# Designing a minibinder for a bacterial nucleotidyltransferase domain

The surface this binder covers combines a helical face, rich in aromatic and charged side chains, with neighbouring strands and loops. It belongs to a bacterial polymerase beta nucleotidyltransferase domain-containing protein, possibly just one domain of it. All structures and outcomes here are computed, and no affinity has been measured.

Target sequence: MTDLNKLIEELNSELKKLYPDYNGVYFHGSRLKEKAQDDSDYDLVFIFNREIDWRFEEEIWRIVYNYDLKYNIIIDARIYSTTKIKSPLTPFKESVLSKSKYYAA

Starting binder, 68 residues: NDEDEEDKEEEIARKVQKKVKRIAIKKGLKGSDSAILIMFAIRRYMRENKLYDERAIEIAMELVEELA

Computed backbone of the complex, before any changes:
Amino acid sequence: MTDLNKLIEELNSELKKLYPDYNGVYFHGSRLKEKAQDDSDYDLVFIFNREIDWRFEEEIWRIVYNYDLKYNIIIDARIYSTTKIKSPLTPFKESVLSKSKYYAA
Amino acid sequence: NDEDEEDKEEEIARKVQKKVKRIAIKKGLKGSDSAILIMFAIRRYMRENKLYDERAIEIAMELVEELA
């Protein structure tokens, strides 16, 4: 198991335990490809079946920060609802939906 | 439109958030709560005051360097 897979399994397990409506995470961006630079961010897009406000985002960012420290990485975490990841579409959302690896919780 | 403005504001806030994380990791801050509290305070301050330009980034960086 790679460090990435272990990181995501731990995140999915913790988030699902805390939030029953957690669906999973998209892994997107340069770290998805081989030979990513050390200064590259890990782009993770977390999906929940609820409306997302800034207070909820802070809850998730707090949890994610523990993984930044544990793995000595920078996670660029975005949080979307199941509906908002699909509408309204932006170039970023289109890229996430078409070019990311999805890890269901 | 409102969605374009929110996207630009969020992009700036994300840059600040990532810089705070990088500084915290570089300094070896084990009190993860301190860096997180600074990050959230800065993002909240930026949102409440509509400070989404290079000046906001400079202020955030100074605060992080002095508090961390």

The binder meets the target mainly through helices 1 and 2, which a loop connects. Each round adds mutations to the working design, the best so far, and is compared with it. Mutations always refer to the binder, and target residues are marked as such.

## Round 1

Q: What does R14K/K18I do in helix 1?

A: Predicted affinity decreases. R14 forms a salt bridge with target D76 and a hydrogen bond to the target's A77 backbone, whereas K14 pairs with target D41 and D43. I18 stays against target I74 but cannot keep K18's salt bridges to target D41 and D76. Placing a hydrocarbon beside these acids may be the cost.

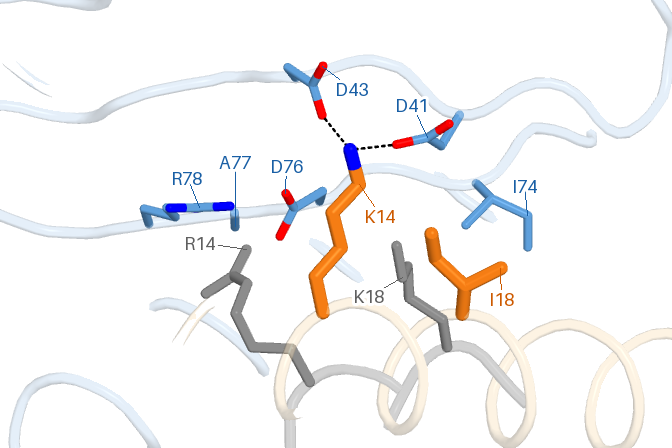
R14K/K18I near target D41, D43, D76 and A77, with old side chains gray, new ones orange and target residues blue. Only one of the repeated predictions is pictured each time, with dashes for its possible hydrogen bonds; only those that persist from model to model count as bonds in the text.

## Round 2

Q: How does E3R/K21E/L29A/F40L fare?

A: The modelled interface deteriorates sharply, leaving no reliable placement for the binder. K21 had paired with target D68, which a glutamate would be expected to repel, and F40 had covered target E58, W61 and R62. E3 and L29 only grazed the target, so the other mutations are likelier suspects.

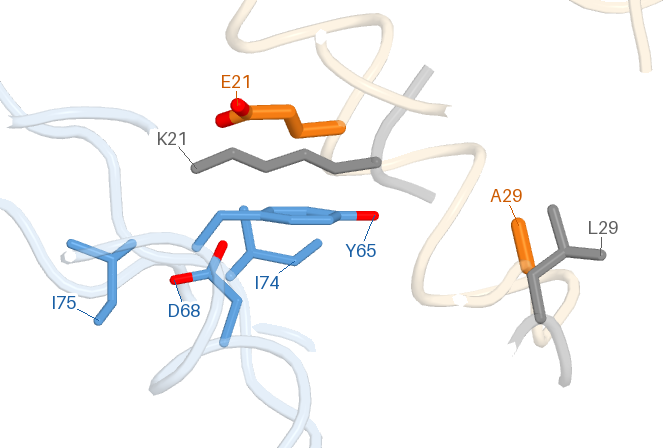
K21E/L29A with target Y65, D68, I74 and I75.

## Round 3

Q: What follows from Q17H/R43I/R44Y/R47L?

A: The variant underperforms badly in silico, and its position on the target is uncertain. Q17 had only brushed target W61. In helix 2, R43 had rested on that ring, while R44 and R47 lay against target W54 and R44 paired with target E58. Arginine suits a surface mixing rings and acids, so removing these together plausibly explains the loss.

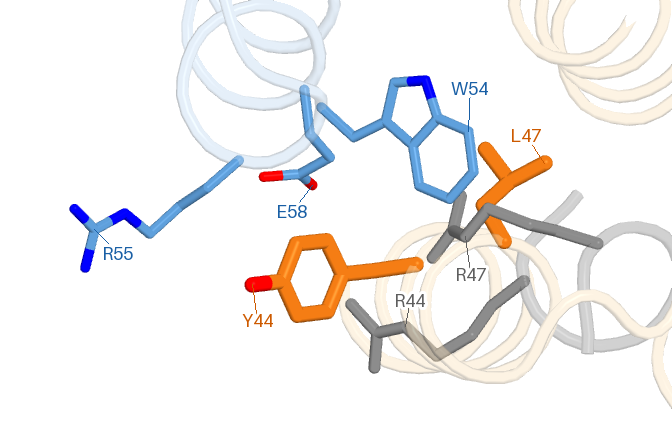
R44Y/R47L with target W54, R55 and E58.

## Round 4

Q: What happens with R14S/I36L, one mutation in each helix?

A: Predicted affinity increases, and this becomes the working design. S14 hydrogen-bonds to target D76, replacing an arginine that paired with that acid but sat near the like charge of target R78. L36 adds target W61 to isoleucine's contacts with target R62 and Y65. The binder also repositions, so charge relief, packing or both could be responsible.

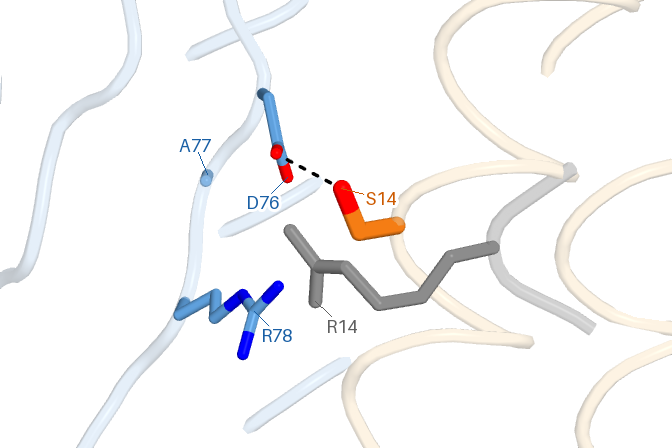
R14S with target D76, A77 and R78.

## Round 5

Q: How does helix 1 respond to E6F/I25Q?

A: The pair is predicted to be harmful. F6 exchanges a salt bridge with target K93 for contact with target Y80. Q25 hydrogen-bonds to target N72 but gives up isoleucine's packing against target I74, which K18 also leaves. Uncovering that hydrophobic side chain may outweigh the gains.

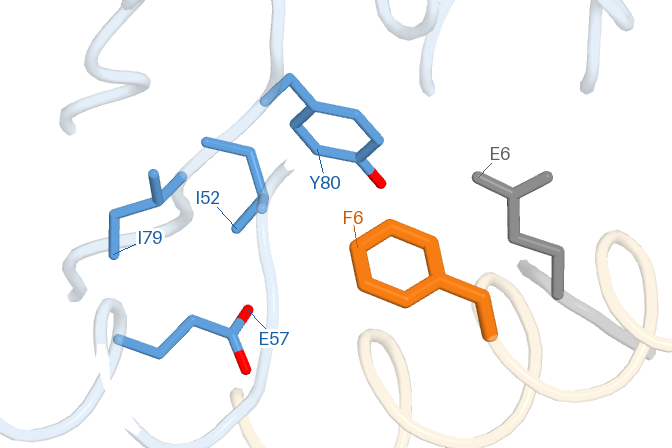
E6F with target E57, I79 and Y80, the old binder laid onto the new pose.

## Round 6

Q: What does Q17R do on its own?

A: The modelled interface improves, and R17 is carried forward. Q17 had hydrogen-bonded to target D76 and the target's A77 backbone. Arginine keeps its contact with target W61 and forms a salt bridge with target D76, apparently worth the proximity to target R78. Elsewhere, binder E11 pairs with target R78, and binder R43 with target E58.

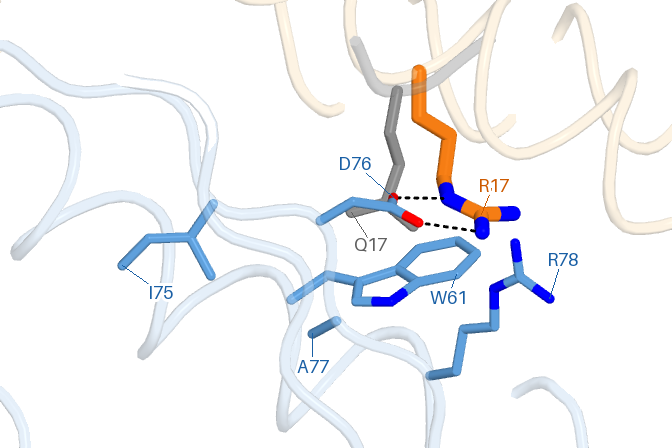
Q17R with target W61, D76, A77 and R78.

## Round 7

Q: What is the effect of R43Y/A68Q?

A: The variant underperforms in silico. Y43 lies against target W54 and W61 as arginine did, but loses the salt bridges to target E57 and E58, a likely cost in this design. The binder's last residue makes no lasting contact as either alanine or glutamine.

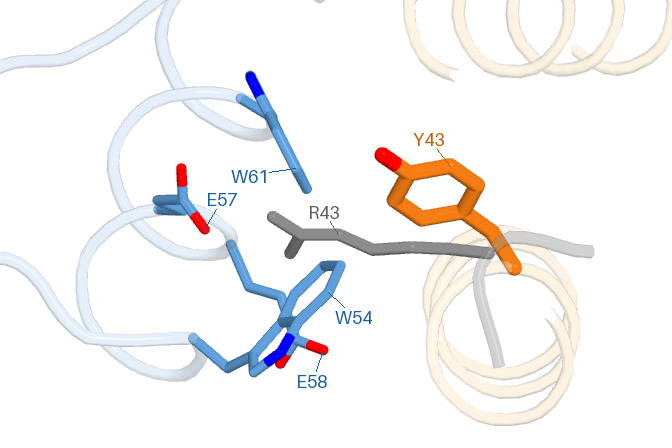
R43Y with target W54, E57, E58 and W61.

## Round 8

Q: And L37E/R43Y, both in helix 2?

A: Predicted affinity decreases steeply. Y43 again lacks the salt bridges and now touches only target W61. Position 37 stays clear of the target, so its contacts cannot explain the larger drop, though a charge replacing leucine might disturb the binder's own packing.

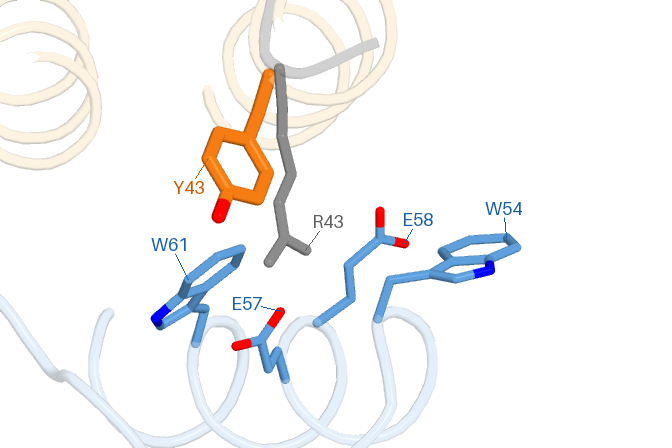
R43Y with target W54, E57, E58 and W61.

## Round 9

Q: What comes of E3L/E11R/D33P/R47K?

A: The set is predicted to be harmless but no real gain, so the working design stands. L3 and K47 preserve contacts with target P88 and W54, respectively. P33 loses the salt bridge to target R62, and R11 the one to target R78. Binder E10 picks up the latter, perhaps compensating.

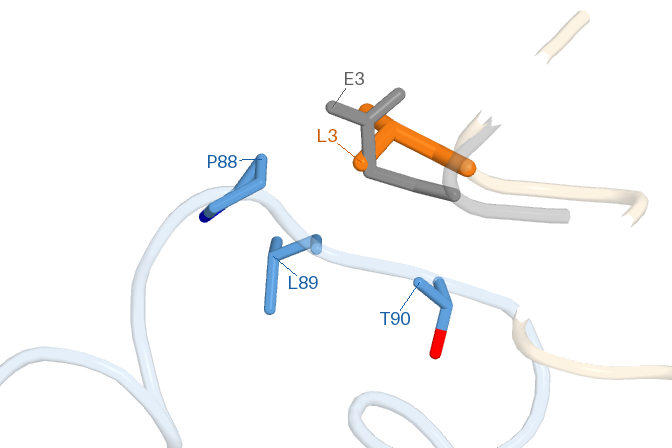
E3L with target P88, L89 and T90.

## Round 10

Q: How do the substitutions D7E/F40L fare?

A: The modelled interface deteriorates. E7 keeps a hydrogen bond to target T90 and gains a salt bridge to target R78, though it loses the bond to the target's F92 backbone. L40 retains target E58 but no longer reaches target W61 or R62. Losing the ring's broad coverage is the more obvious explanation.

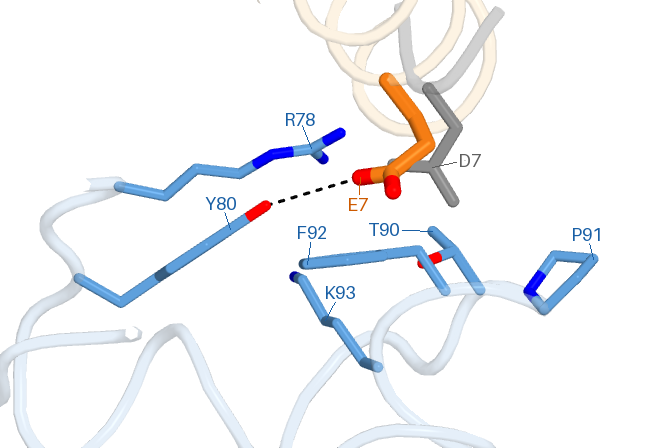
D7E with target R78, Y80, T90 and F92.

## Round 11

Q: What does I25M/K30L change around the connecting loop?

A: It outperforms the working design in silico and replaces it. I25, by now touching target L69, gives way to a flexible methionine lying along target N72, I73 and I74. K30 had no lasting contact, while L30 rests against target Y65 and hydrogen-bonds to it through its backbone. Either hydrophobic addition could explain the gain, which comes although binder R43 loses target W54 and E57.

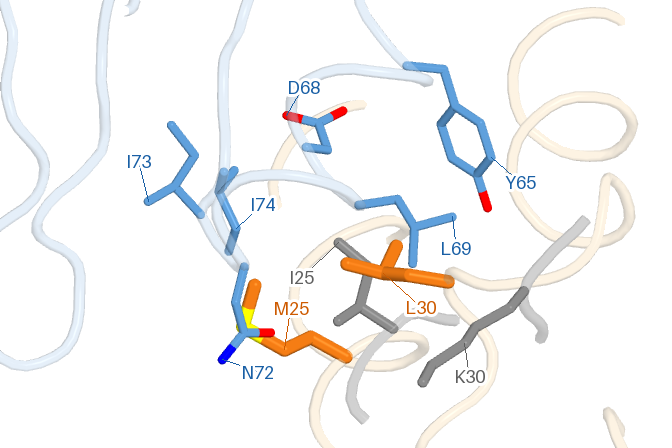
I25M/K30L with target Y65, L69, N72, I73 and I74.

## Round 12

Q: What is the result of N1F/R47N?

A: This is predicted to be very harmful. Position 1 stays off the target in both forms, while N47 loses arginine's contact with target W54. Since lysine preserved that contact in round 9, reach may matter here. Binder E3 also loses its salt bridges to target K84 and K93.

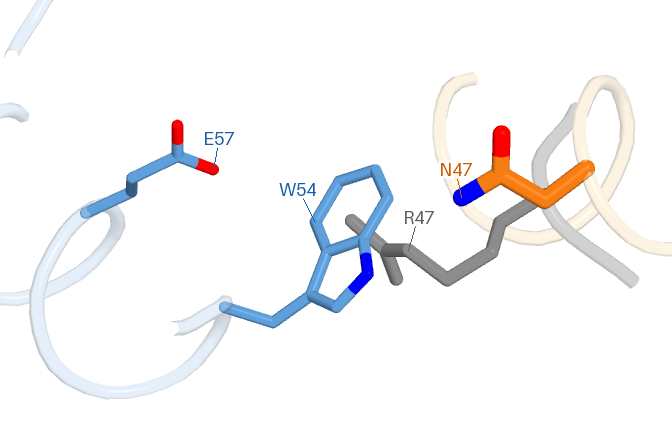
R47N with target W54 and E57.

## Round 13

Q: How does E3L/D7V/A35V/R43Y perform?

A: Predicted affinity increases, and all these mutations are carried forward. L3 and V7 give up their predecessors' salt bridges and hydrogen bonds but keep nonpolar contact with the target's P88–T90 loop. V35 puts a larger group where alanine met target Y65. Binder E10 pairs with target R78.

Y43 spans target W54 and W61 and hydrogen-bonds to target E57. Unlike in rounds 7 and 8, the arginine it replaces touches only target W61, so there may be less to lose. No mutation can be credited alone.

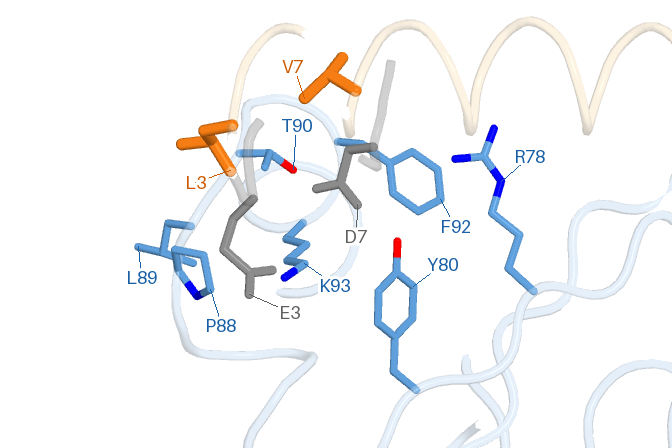
E3L/D7V with target R78, Y80, P88, T90 and F92.

## Round 14

Q: What happens with L3Y/F40I?

A: The variant underperforms in silico. Y3 keeps target P88 but loses leucine's contact with target T90. I40 keeps target E58 and R62 but loses target W61, as leucine did in round 10. Either loss of packing could be responsible.

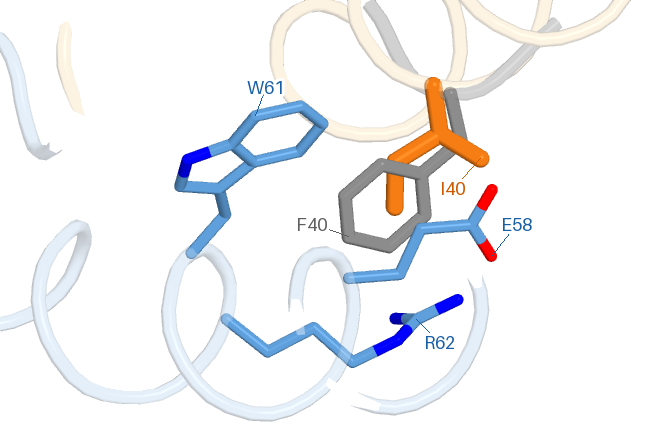
F40I with target E58, W61 and R62.

## Round 15

Q: What does R17L/G31L do?

A: The modelled interface deteriorates. L17 stays against target W61 but cannot form a salt bridge with target D76. L31 trades glycine's backbone hydrogen bond to target Y65 for packing against target R62 and Y65. The binder moves, and its S14 and E10 lose target D76 and R78, suggesting that the added packing does not repay the lost polar contacts.

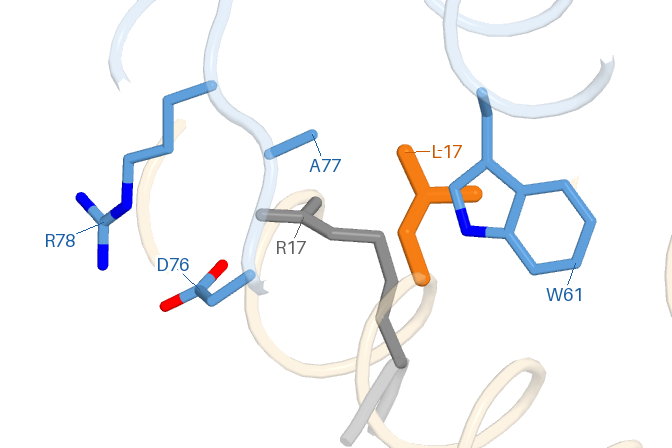
R17L with target W61, D76, A77 and R78.

## Round 16

Q: How does the loop take L30F/G31P?

A: Predicted affinity decreases greatly. L30 had touched target D68, whereas F30 only skims target Y65. P31 lies against that tyrosine, and its backbone hydrogen bond moves from there to target R62. Proline's rigidity may reshape the loop: the binder settles differently, and its L3, V7 and E10 lose their packing against the target.

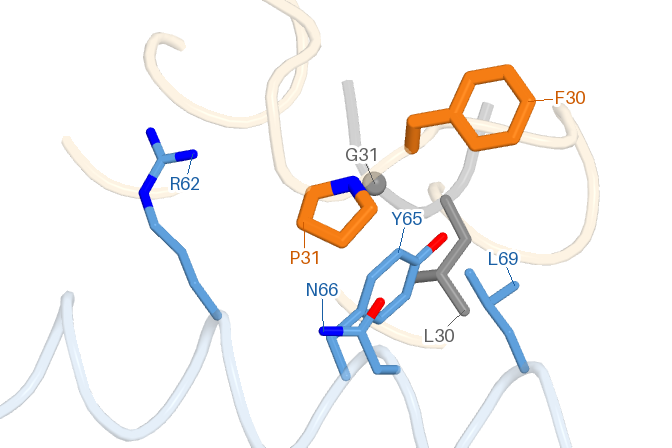
L30F/G31P with target R62, Y65, N66 and L69, the old binder laid onto the new pose.

## Round 17

Q: What follows from the aromatic substitutions S14W/L36F?

A: The variant underperforms severely in silico. W14 keeps serine's hydrogen bond to target D76 and also presses against target R78. F36 adds target E58 and W61 to leucine's contacts. However, binder E10 loses target R78 and binder M39 loses target W61, so the rings may be crowding out their neighbours.

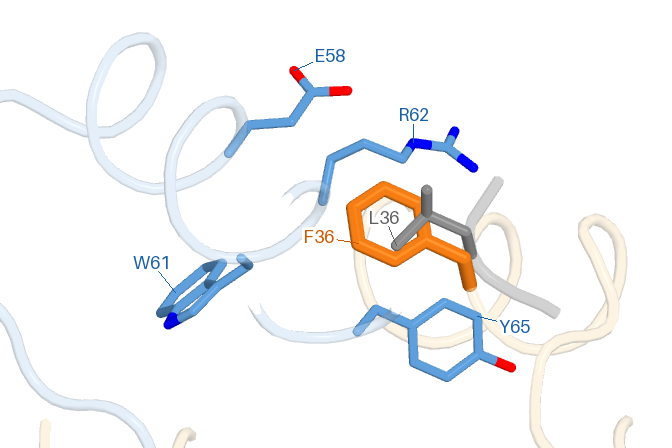
L36F with target E58, W61, R62 and Y65.

## Round 18

Q: What is the effect of M39L/F40I in helix 2?

A: The pair is predicted to be harmful. L39 touches target Y65 instead of methionine's partner, target W61, and I40 retains only target E58. Both positions therefore leave the tryptophan, a plausible cause, and binder R44 also loses target W54.

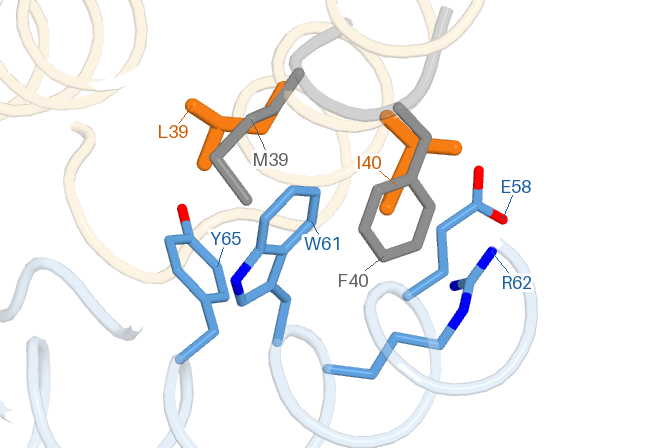
M39L/F40I with target E58, W61, R62 and Y65.

## The final design

The best design comes from round 13 and carries E3L/D7V/R14S/Q17R/I25M/K30L/A35V/I36L/R43Y. It far outperforms the starting binder in silico, and its interface is predicted with confidence.

Final binder: NDLDEEVKEEEIASKVRKKVKRIAMKKGLLGSDSVLLIMFAIYRYMRENKLYDERAIEIAMELVEELA

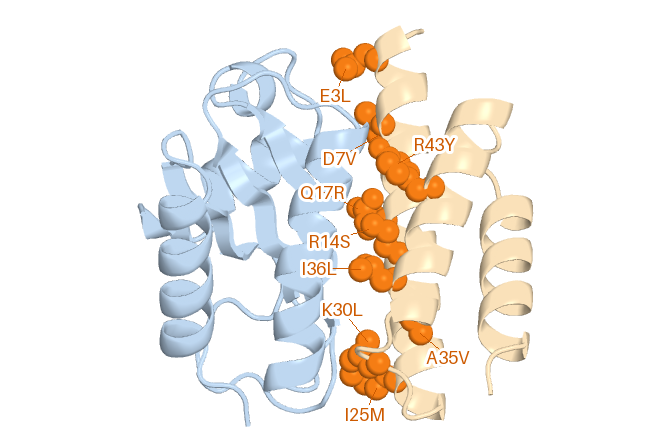
The final complex, with the target pale blue, the binder pale orange and side chains that differ from the start as orange spheres.

## What this target wants

On the target's helical face, the predictions favor covering W54, W61 and Y65. Binder F40 and M39 do this at target W61, with aliphatic V35 and L36 at target Y65 and long, basic R44 and R47 at target W54. Y43 bridges the tryptophans, although its value appears to depend on the surrounding design.

Along the strands and nearby loops, the predictions favor complementary charges. Binder R17 pairs with target D76 and has the clearest support, having been tested alone. Binder K18, K21 and R22 meet target D43, D68 and D41, respectively, while binder E10 meets target R78. A small polar S14, hydrophobic M25 and L30, and aliphatic L3 and V7 at the target's P88–T90 loop complete the interface.

The predictions disfavor variants that replace binder F40 with an aliphatic residue, shorten R47 to asparagine, remove positive charge at 17, 18 or 21, put a charge at 37, replace G31, or add bulky rings at 14 and 36. Each of these changes came with other mutations, so the individual warnings remain inferences.